# Substitutions in a minibinder against a cyclic nucleotide-binding domain-containing protein

The target is a cyclic nucleotide-binding domain-containing protein from the Bacteroidota/Chlorobiota group.

Target sequence: MKNLQFDYFLNDENNVEIEFTEVVHEHCATKIYKKGTLISTAGETFHNILFVKKGLLRQYYIDEKGKESILHFAPENWLISDRASSCFHQPSMYDIEALEDTTVMVITPEIIEKISEKNPEFATFNQNLLHRHIHTLQKRITMLQAFTAEQRYLDFIKTYPDILMRVPQSMVASYLGITPETLSRVRRELVTKHKNASS

Starting binder sequence: MSEELERALDEIEDATAEMIDEYFILQEIPDPEASAEAEEELKALKKRIDEAEKRRGEMPPKRARDLEIDGRVVQELIEFLKAER

Predicted structure:
């Protein structure tokens, strides 16, 4: 039952058959990472897909000055991957870090190939997974290019309210492409707007 | 899903977002009286969430999951404010 969240999350509007979820679960190793563990570092090739069963990961870029830019968070039922690294055998630009004690299922290319050979319909599932990833990246680009700081924050808090309570606010600001000072100002403005509308 | 339940869920989501904002404001500028008021508002919101959870079968799975998350967040905010006293 709990593994149905893997399919439900990945395909909340395009449900995936329960037997594929169980097949992935049966073939994938479970790994536990302590809080603060660097699961992968920039410059390494990272072939695997990680599915978060419990805990929280982040994927981020560090520039030459040590400034961090968050690409993704992955709380429970989310995936982290590096498609450039896994598909094109390129060194990753990103670190992957456990922000909490984290339990993942490790999905290797060998497991994907093995399942695909025995289950032709799994190719459609894997294709839909890639389409959802592309859609997520497109939405994030649109947010960063076209949304105001307030719109970015409101979209984030409705989508990920539990991440706000689980990470430093500077990481949230980094993910939104705004400064911590801007985030604080947006919060104060929203509370003021609500109190004025309610009165 | 009925319009009445949909409105209740929308109000819960908006109230949860507002309480998160108030919590972070209180972390920047501590105010014991405002913290106590926020704690009481959160407890009332938790009761509204619990009542809506009794109607889980009447809502789409996505709204039910969002409600569950809001319930956890609200409970954590209550515990954080209590621990700071």
């Amino acid at each position: 039952m709990k593994n149905l969240q893997f399919d439900y999350f990945l395909n909340d509007e395009n449900n995936v058959e329960i037997e594929f979820t169980e097949v992935v679960h049966e073939h994938c190793a479970t790994k536990i990472y302590k809080k603060g563990t660097l699961i992968s570092t920039a410059g390494e090739t990272f072939h695997n897909i990680l599915f978060v069963k419990k805990g929280l990961l982040r994927q981020y870029y560090i520039d030459e000055k040590g400034k961090e830019s968050i690409l993704h968070f992955a709380p429970e039922n989310w995936l982290i991957s590096d498609r450039a690294s896994s598909c094109f055998h390129q060194p990753s630009m990103y670190d992957i870090e456990a922000l909490e004690d984290t339990t993942v299922m490790v999905i290797t290319p060998e497991i994907i190939e093995k399942i695909s050979e025995k289950n032709p319909e799994f190719a459609t599932f894997n294709q839909n997974l890639l389409h959802r990833h592309i859609h997520t990246l497109q939405k994030r680009i649109t947010m960063l290019q076209a949304f105001t700081a307030e719109q970015r924050y409101l979209d984030f808090i409705k989508t990920y309210p539990d991440i706000l309570m689980r990470v430093p606010q500077s990481m949230v600001a980094s993910y939104l492409g705004i400064t911590p000072e801007t985030l604080s100002r947006v919060r104060r403005e929203l509370v003021t707007k609500h109190k004025n509308a309610s009165s | 899903m009925s319009e009445e339940l949909e409105r209740a869920l929308d109000e819960i989501e908006d109230a949860t977002a507002e309480m998160i904002d108030e919590y972070f404001i209180l972390q920047e500028i501590p105010d014991p009286e405002a913290s106590a008021e926020a704690e009481e508002e959160l407890k009332a919101l938790k009761k509204r969430i619990d009542e809506a959870e009794k109607r889980r079968g009447e809502m789409p799975p996505k709204r039910a999951r969002d409600l569950e998350i809001d319930g956890r967040v609200v409970q954590e905010l209550i515990e954080f404010l209590k621990a700071e006293r």

All structures and changes in binding described here are computed predictions, not measurements.

## 1. Isoleucine in place of Arg65

With isoleucine in place of Arg65, predicted binding is sharply down from the starting design, which is the current lead. Arg65, in the binder's third helix, rests against target Tyr8, whereas the variant has no reliable placement on the target. A short, branched side chain may lack the reach or charge needed here.

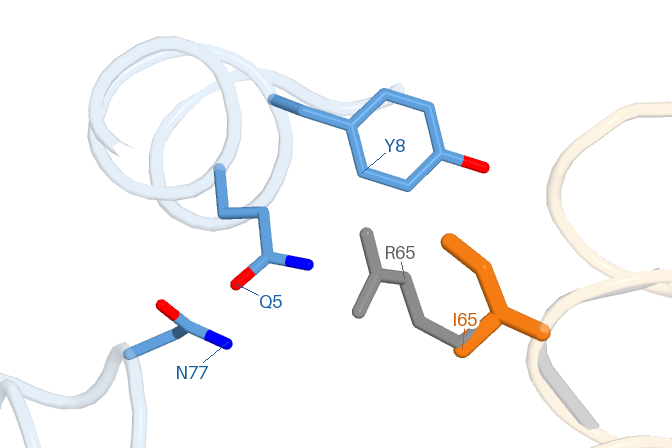
Isoleucine (orange) in place of Arg65 (gray), overlaid on the lead's pose, with target Gln5, Tyr8 and Asn77 in blue. In every panel, a dashed line is a polar contact in that particular model; a bond that most other predictions lack is treated as absent in the text.

## 2. Valine in place of Glu76

Next to the current lead, the variant with valine in place of Glu76 is predicted to bind worse. Glu76, in the third helix, only grazes target Met165, and the variant's bound arrangement is uncertain. So marginal a contact explains little, although valine's low helix propensity may contribute.

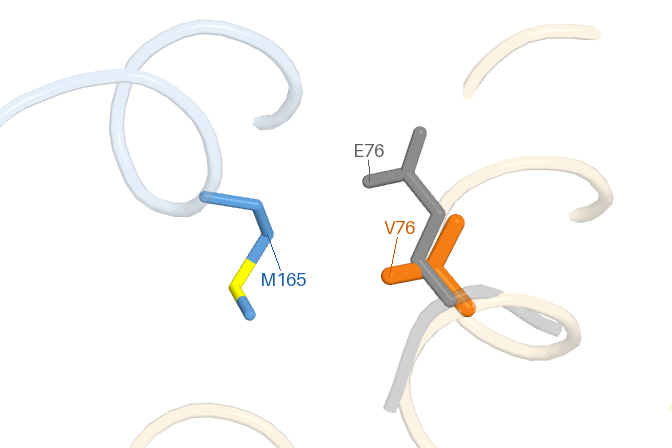
Valine in place of Glu76, beside target Met165.

## 3. Valine in place of Pro61

For the binder carrying valine in place of Pro61, predicted association is strongly disfavored relative to the current lead. Pro61 makes no lasting contact with the target, yet the variant cannot be placed with confidence. The contacts do not explain this; proline may help shape the start of the third helix.

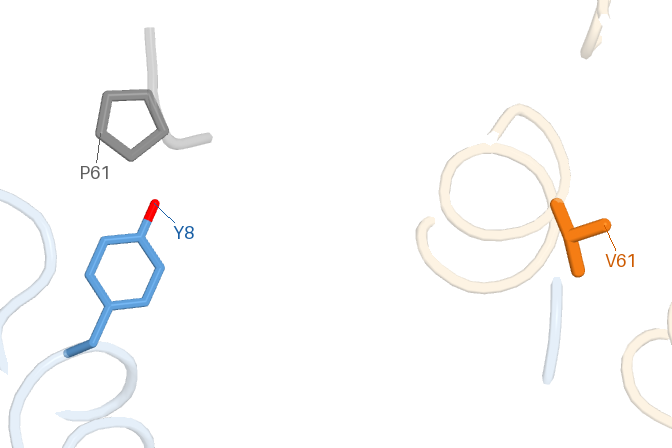
Valine in place of Pro61, overlaid on the lead's pose, with target Tyr8.

## 4. Leucine in place of Ile25 and aspartate in place of Glu28

Owing to leucine in place of Ile25 and aspartate in place of Glu28, the modelled complex weakens greatly. In the lead's first helix, Ile25 lies against target Arg188 and Val191, while Glu28 hydrogen-bonds to target Ser184 and forms a salt bridge with Arg188. The variant has no well-defined binding mode.

Both substitutions look conservative, but leucine moves a branch point and aspartate shortens the acid's reach. Either or both could be responsible.

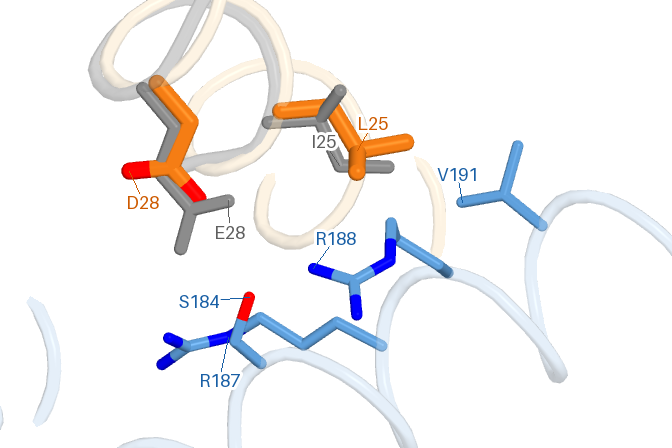
Leucine and aspartate in place of Ile25 and Glu28, overlaid on the lead's pose, with target Ser184, Arg187, Arg188 and Val191.

## 5. Glutamine in place of Phe24 and isoleucine in place of Pro61

This variant has glutamine in place of Phe24 and isoleucine in place of Pro61: predicted binding deteriorates severely. Phe24, in the first helix, nestles among target Leu164, Met165, Gln169 and Arg187, while Pro61 has no regular partner. No dependable complex emerges for the variant. Losing the ring's broad nonpolar surface is plausibly costly, but replacing Pro61 alone also hurts in variant 3, so the blame cannot be assigned.

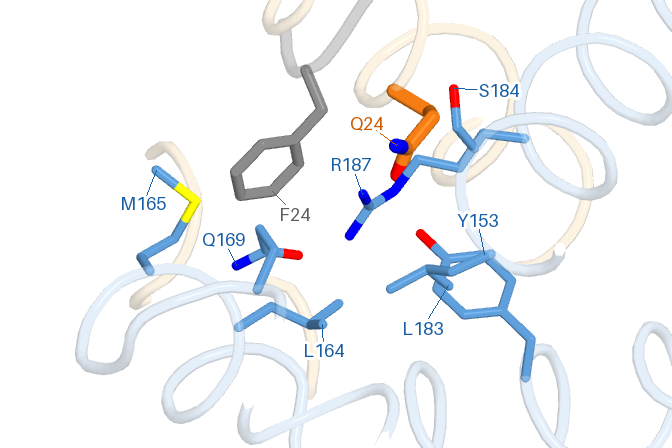
Glutamine in place of Phe24, overlaid on the lead's pose, with target residues including Leu164, Met165, Gln169 and Arg187.

## 6. Glutamate in place of Tyr23

Bearing glutamate in place of Tyr23, the binder is expected to bind much less strongly. Tyr23, in the first helix, joins binder Leu77 and Phe80 around target Met165. With glutamate, the binder's position becomes uncertain, probably because a charged carboxylate is a poor substitute for an aromatic ring beside methionine.

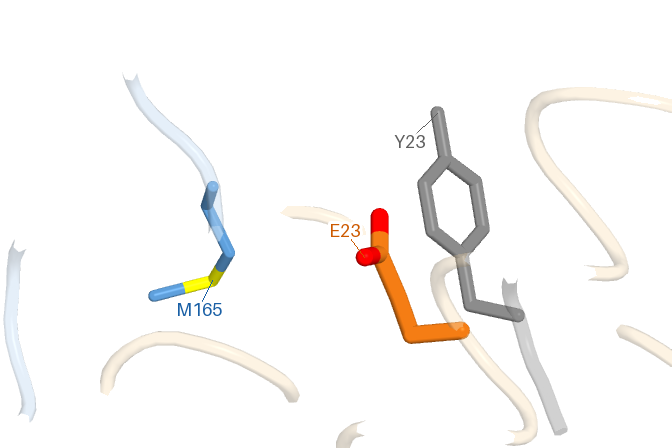
Glutamate in place of Tyr23, beside target Met165.

## 7. Glutamate in place of Ile29

With glutamate in place of Ile29, predicted binding is up by a large margin. Ile29, in the loop after the first helix, has no persistent target contact, whereas Glu29 forms a salt bridge with target Arg188. That arginine already pairs with binder Glu28, and its broad guanidinium group can apparently engage another acid. This variant becomes the current lead.

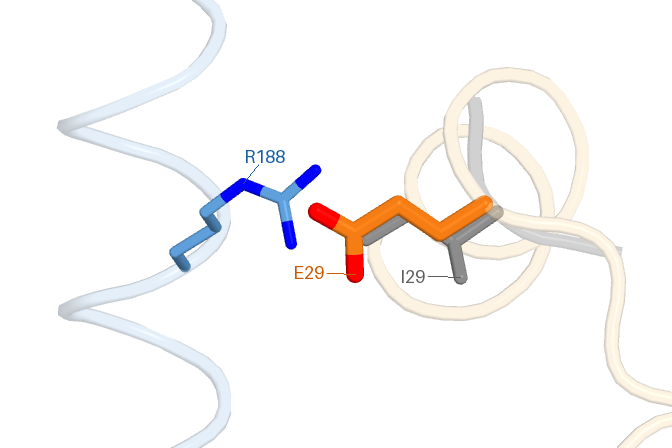
Glutamate in place of Ile29, beside target Arg188.

## 8. Threonine in place of Asp21

Next to the current lead, the variant with threonine in place of Asp21 is predicted to bind about equally well. Both residues, in the first helix, hydrogen-bond to target Tyr153 and lie against Tyr153 and Arg187, but threonine gives up the salt bridge to Arg187.

Elsewhere, binder Asp14 gains a salt bridge with target Lys158 and binder Ile25 reaches Arg187, while binder Glu22 leaves target Val191. These changes appear to cancel, and the lead keeps Asp21.

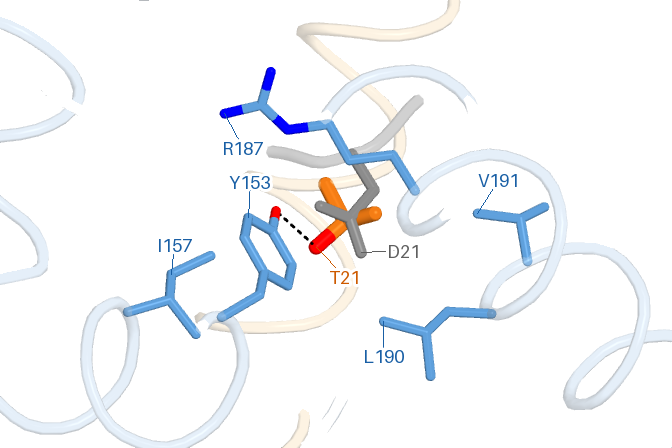
Threonine in place of Asp21, with target Tyr153, Ile157, Arg187, Leu190 and Val191.

## 9. Arginine in place of Glu29

For the binder carrying arginine in place of Glu29, computed association is heavily disfavored relative to the current lead. The salt bridge with target Arg188 gives way to positive charges lying close together. The likely repulsion supports an electrostatic reading of variant 7, and Glu29 stays.

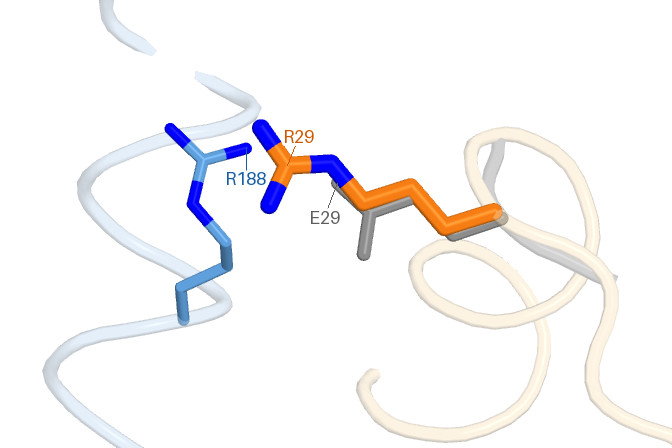
Arginine in place of Glu29, beside target Arg188.

## 10. Glutamine in place of Asp21 and glutamate in place of Ile25

Owing to glutamine in place of Asp21 and glutamate in place of Ile25, the predicted complex becomes far weaker. In the lead, Asp21 engages target Tyr153 and Arg187, and Ile25 covers target Arg188 and Val191. The variant's contacts cannot be reliably assigned. Glutamine may be too long for its site, or glutamate too polar beside Val191, but the effects are not separated.

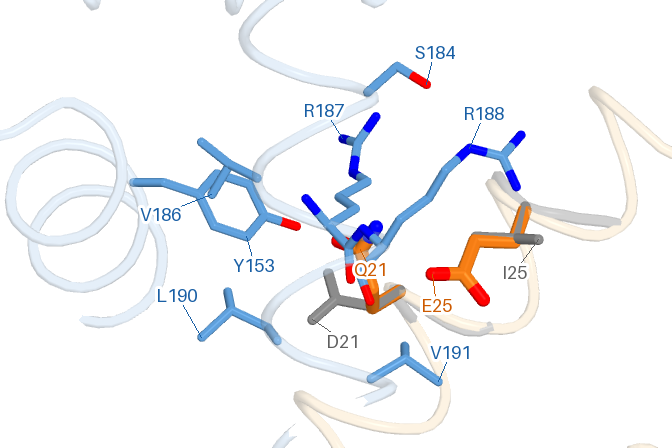
Glutamine and glutamate in place of Asp21 and Ile25, overlaid on the lead's pose, with target residues including Tyr153, Arg187, Arg188 and Val191.

## 11. Asparagine in place of Asp21 and aspartate in place of Glu29

This variant has asparagine in place of Asp21 and aspartate in place of Glu29: predicted binding deteriorates versus the current lead. Asn21 keeps the hydrogen bond to target Tyr153 and still touches target Arg187, but trades the salt bridge for a hydrogen bond to that arginine's backbone. Asp29 loses hold of target Arg188, perhaps because it is too short.

Binder Asp14, Ile20 and Ile25 gain contacts with target Lys158, Pro161 and Arg187, respectively, while binder Glu22 leaves target Val191. The lost salt bridges may outweigh these gains, though neither substitution is tested alone.

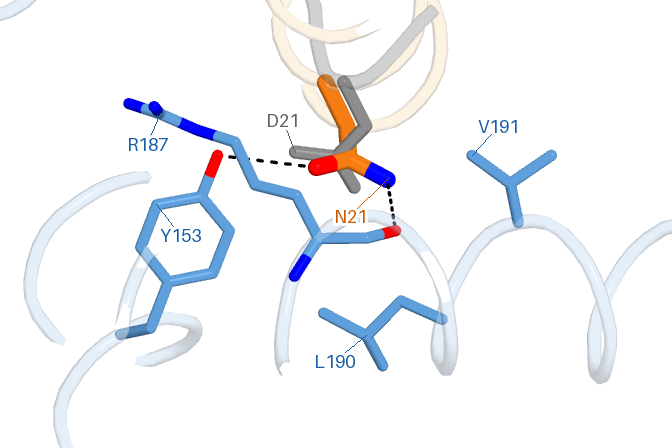
Asparagine in place of Asp21, with target Tyr153, Arg187, Leu190 and Val191.

## 12. Aspartate in place of Phe24 and tyrosine in place of Ile25

Bearing aspartate in place of Phe24 and tyrosine in place of Ile25, the binder is predicted to bind far less strongly. The original pair covers the target from Leu164 and Met165 across to Arg188 and Val191, whereas the variant finds no convincing fit. Aspartate brings charge to a largely nonpolar contact, and tyrosine may crowd the neighboring site; either could account for the loss.

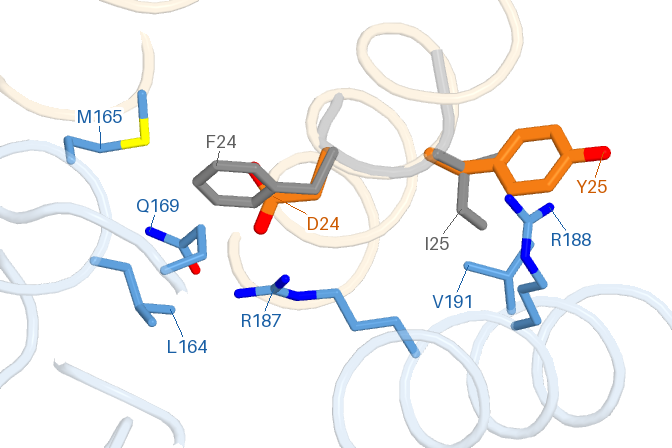
Aspartate and tyrosine in place of Phe24 and Ile25, overlaid on the lead's pose, with target Leu164, Met165, Gln169, Arg187, Arg188 and Val191.

## 13. Valine in place of Ile25

With valine in place of Ile25, predicted binding is essentially flat. Valine retains isoleucine's beta branch and its contacts with target Arg188 and Val191, and also touches target Arg187. Possibly offsetting this, binder Asp21 loses its packing and salt bridge with Arg187, and binder Glu22 parts from Val191. The lead is unchanged.

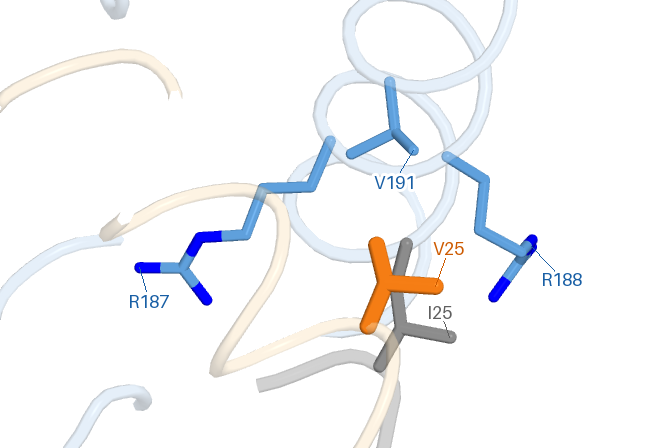
Valine in place of Ile25, with target Arg187, Arg188 and Val191.

## 14. Threonine in place of Asp21 and valine in place of Ile25

Next to the current lead, the variant with threonine in place of Asp21 and valine in place of Ile25 is predicted to bind better. Thr21 lacks the salt bridge to target Arg187 but keeps aspartate's other contacts, including the hydrogen bond to target Tyr153, and now reaches target Leu190. Val25 adds Arg187 to isoleucine's partners. Nearby, binder Glu18 regains a hydrogen bond to target His194 seen in the starting design, and binder Glu22 forms a salt bridge with target Lys195.

Neither substitution helps alone, so the gain belongs to the pair. Valine alone already disrupts the Asp21 salt bridge, so threonine may add nonpolar contact at little further cost. This variant becomes the current lead.

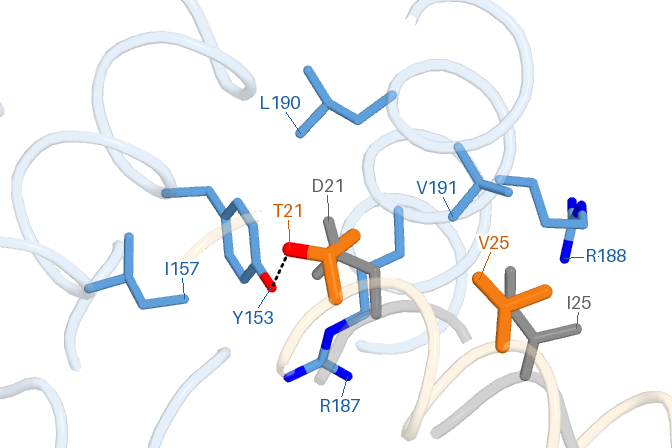
Threonine and valine in place of Asp21 and Ile25, with target Tyr153, Ile157, Arg187, Arg188, Leu190 and Val191.

## 15. Phenylalanine in place of Tyr23

This variant has phenylalanine in place of Tyr23: predicted binding holds about steady versus the current lead. Either ring rests on target Met165. Together with variant 6, this suggests that the ring matters and the hydroxyl is dispensable. The lead retains Tyr23.

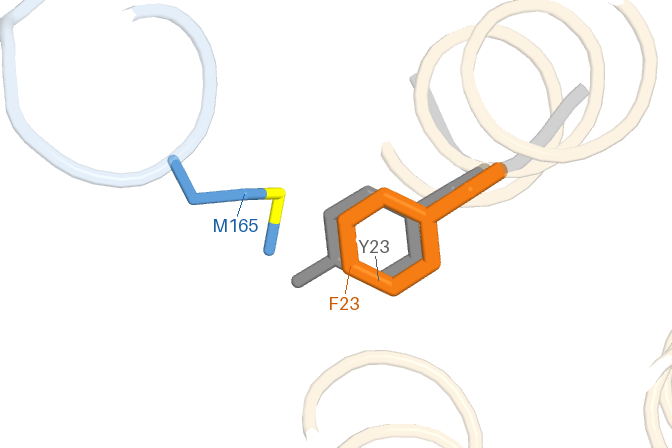
Phenylalanine in place of Tyr23, beside target Met165.

## What the target wants from a binder

The best design overall is variant 14, which carries Thr21, Val25 and Glu29 and is predicted to bind far better than the start, with a confidently modelled interface.

Final binder sequence: MSEELERALDEIEDATAEMITEYFVLQEEPDPEASAEAEEELKALKKRIDEAEKRRGEMPPKRARDLEIDGRVVQELIEFLKAER

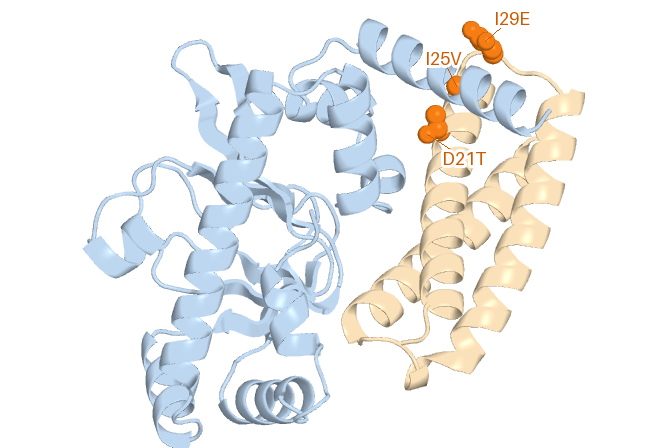
The final complex, with the target pale blue, the binder pale orange and side chains that differ from the start as orange spheres.

The predictions favor a nonpolar center on the binder's first helix: an aromatic ring at position 23 against target Met165, Phe24 between target Leu164 and Arg187, and Ala17 and Ile20 on target Ile157. They prefer compact, beta-branched residues at binder positions 21 and 25 together, with threonine hydrogen-bonding to target Tyr153 and valine covering target Val191.

Around this center, the favored design sets acids against basic residues: binder Glu28 and Glu29 with target Arg188, binder Asp14 with target Lys158, and binder Glu22 with target Lys195. Its third helix keeps Pro61, pairs Arg65 and Asp66 with target Asp7 and Lys2, and lays Ile69, Val73, Leu77 and Phe80 along target Pro161, Asp162 and Met165.

The predictions disfavor positive charge at binder position 29, glutamate at 23, valine at 61 or 76, and isoleucine at 65. Less certainly, since the evidence comes from paired substitutions, they also argue against polar residues at 24, amides at 21, leucine, glutamate or tyrosine at 25, and shorter acids at 28 and 29.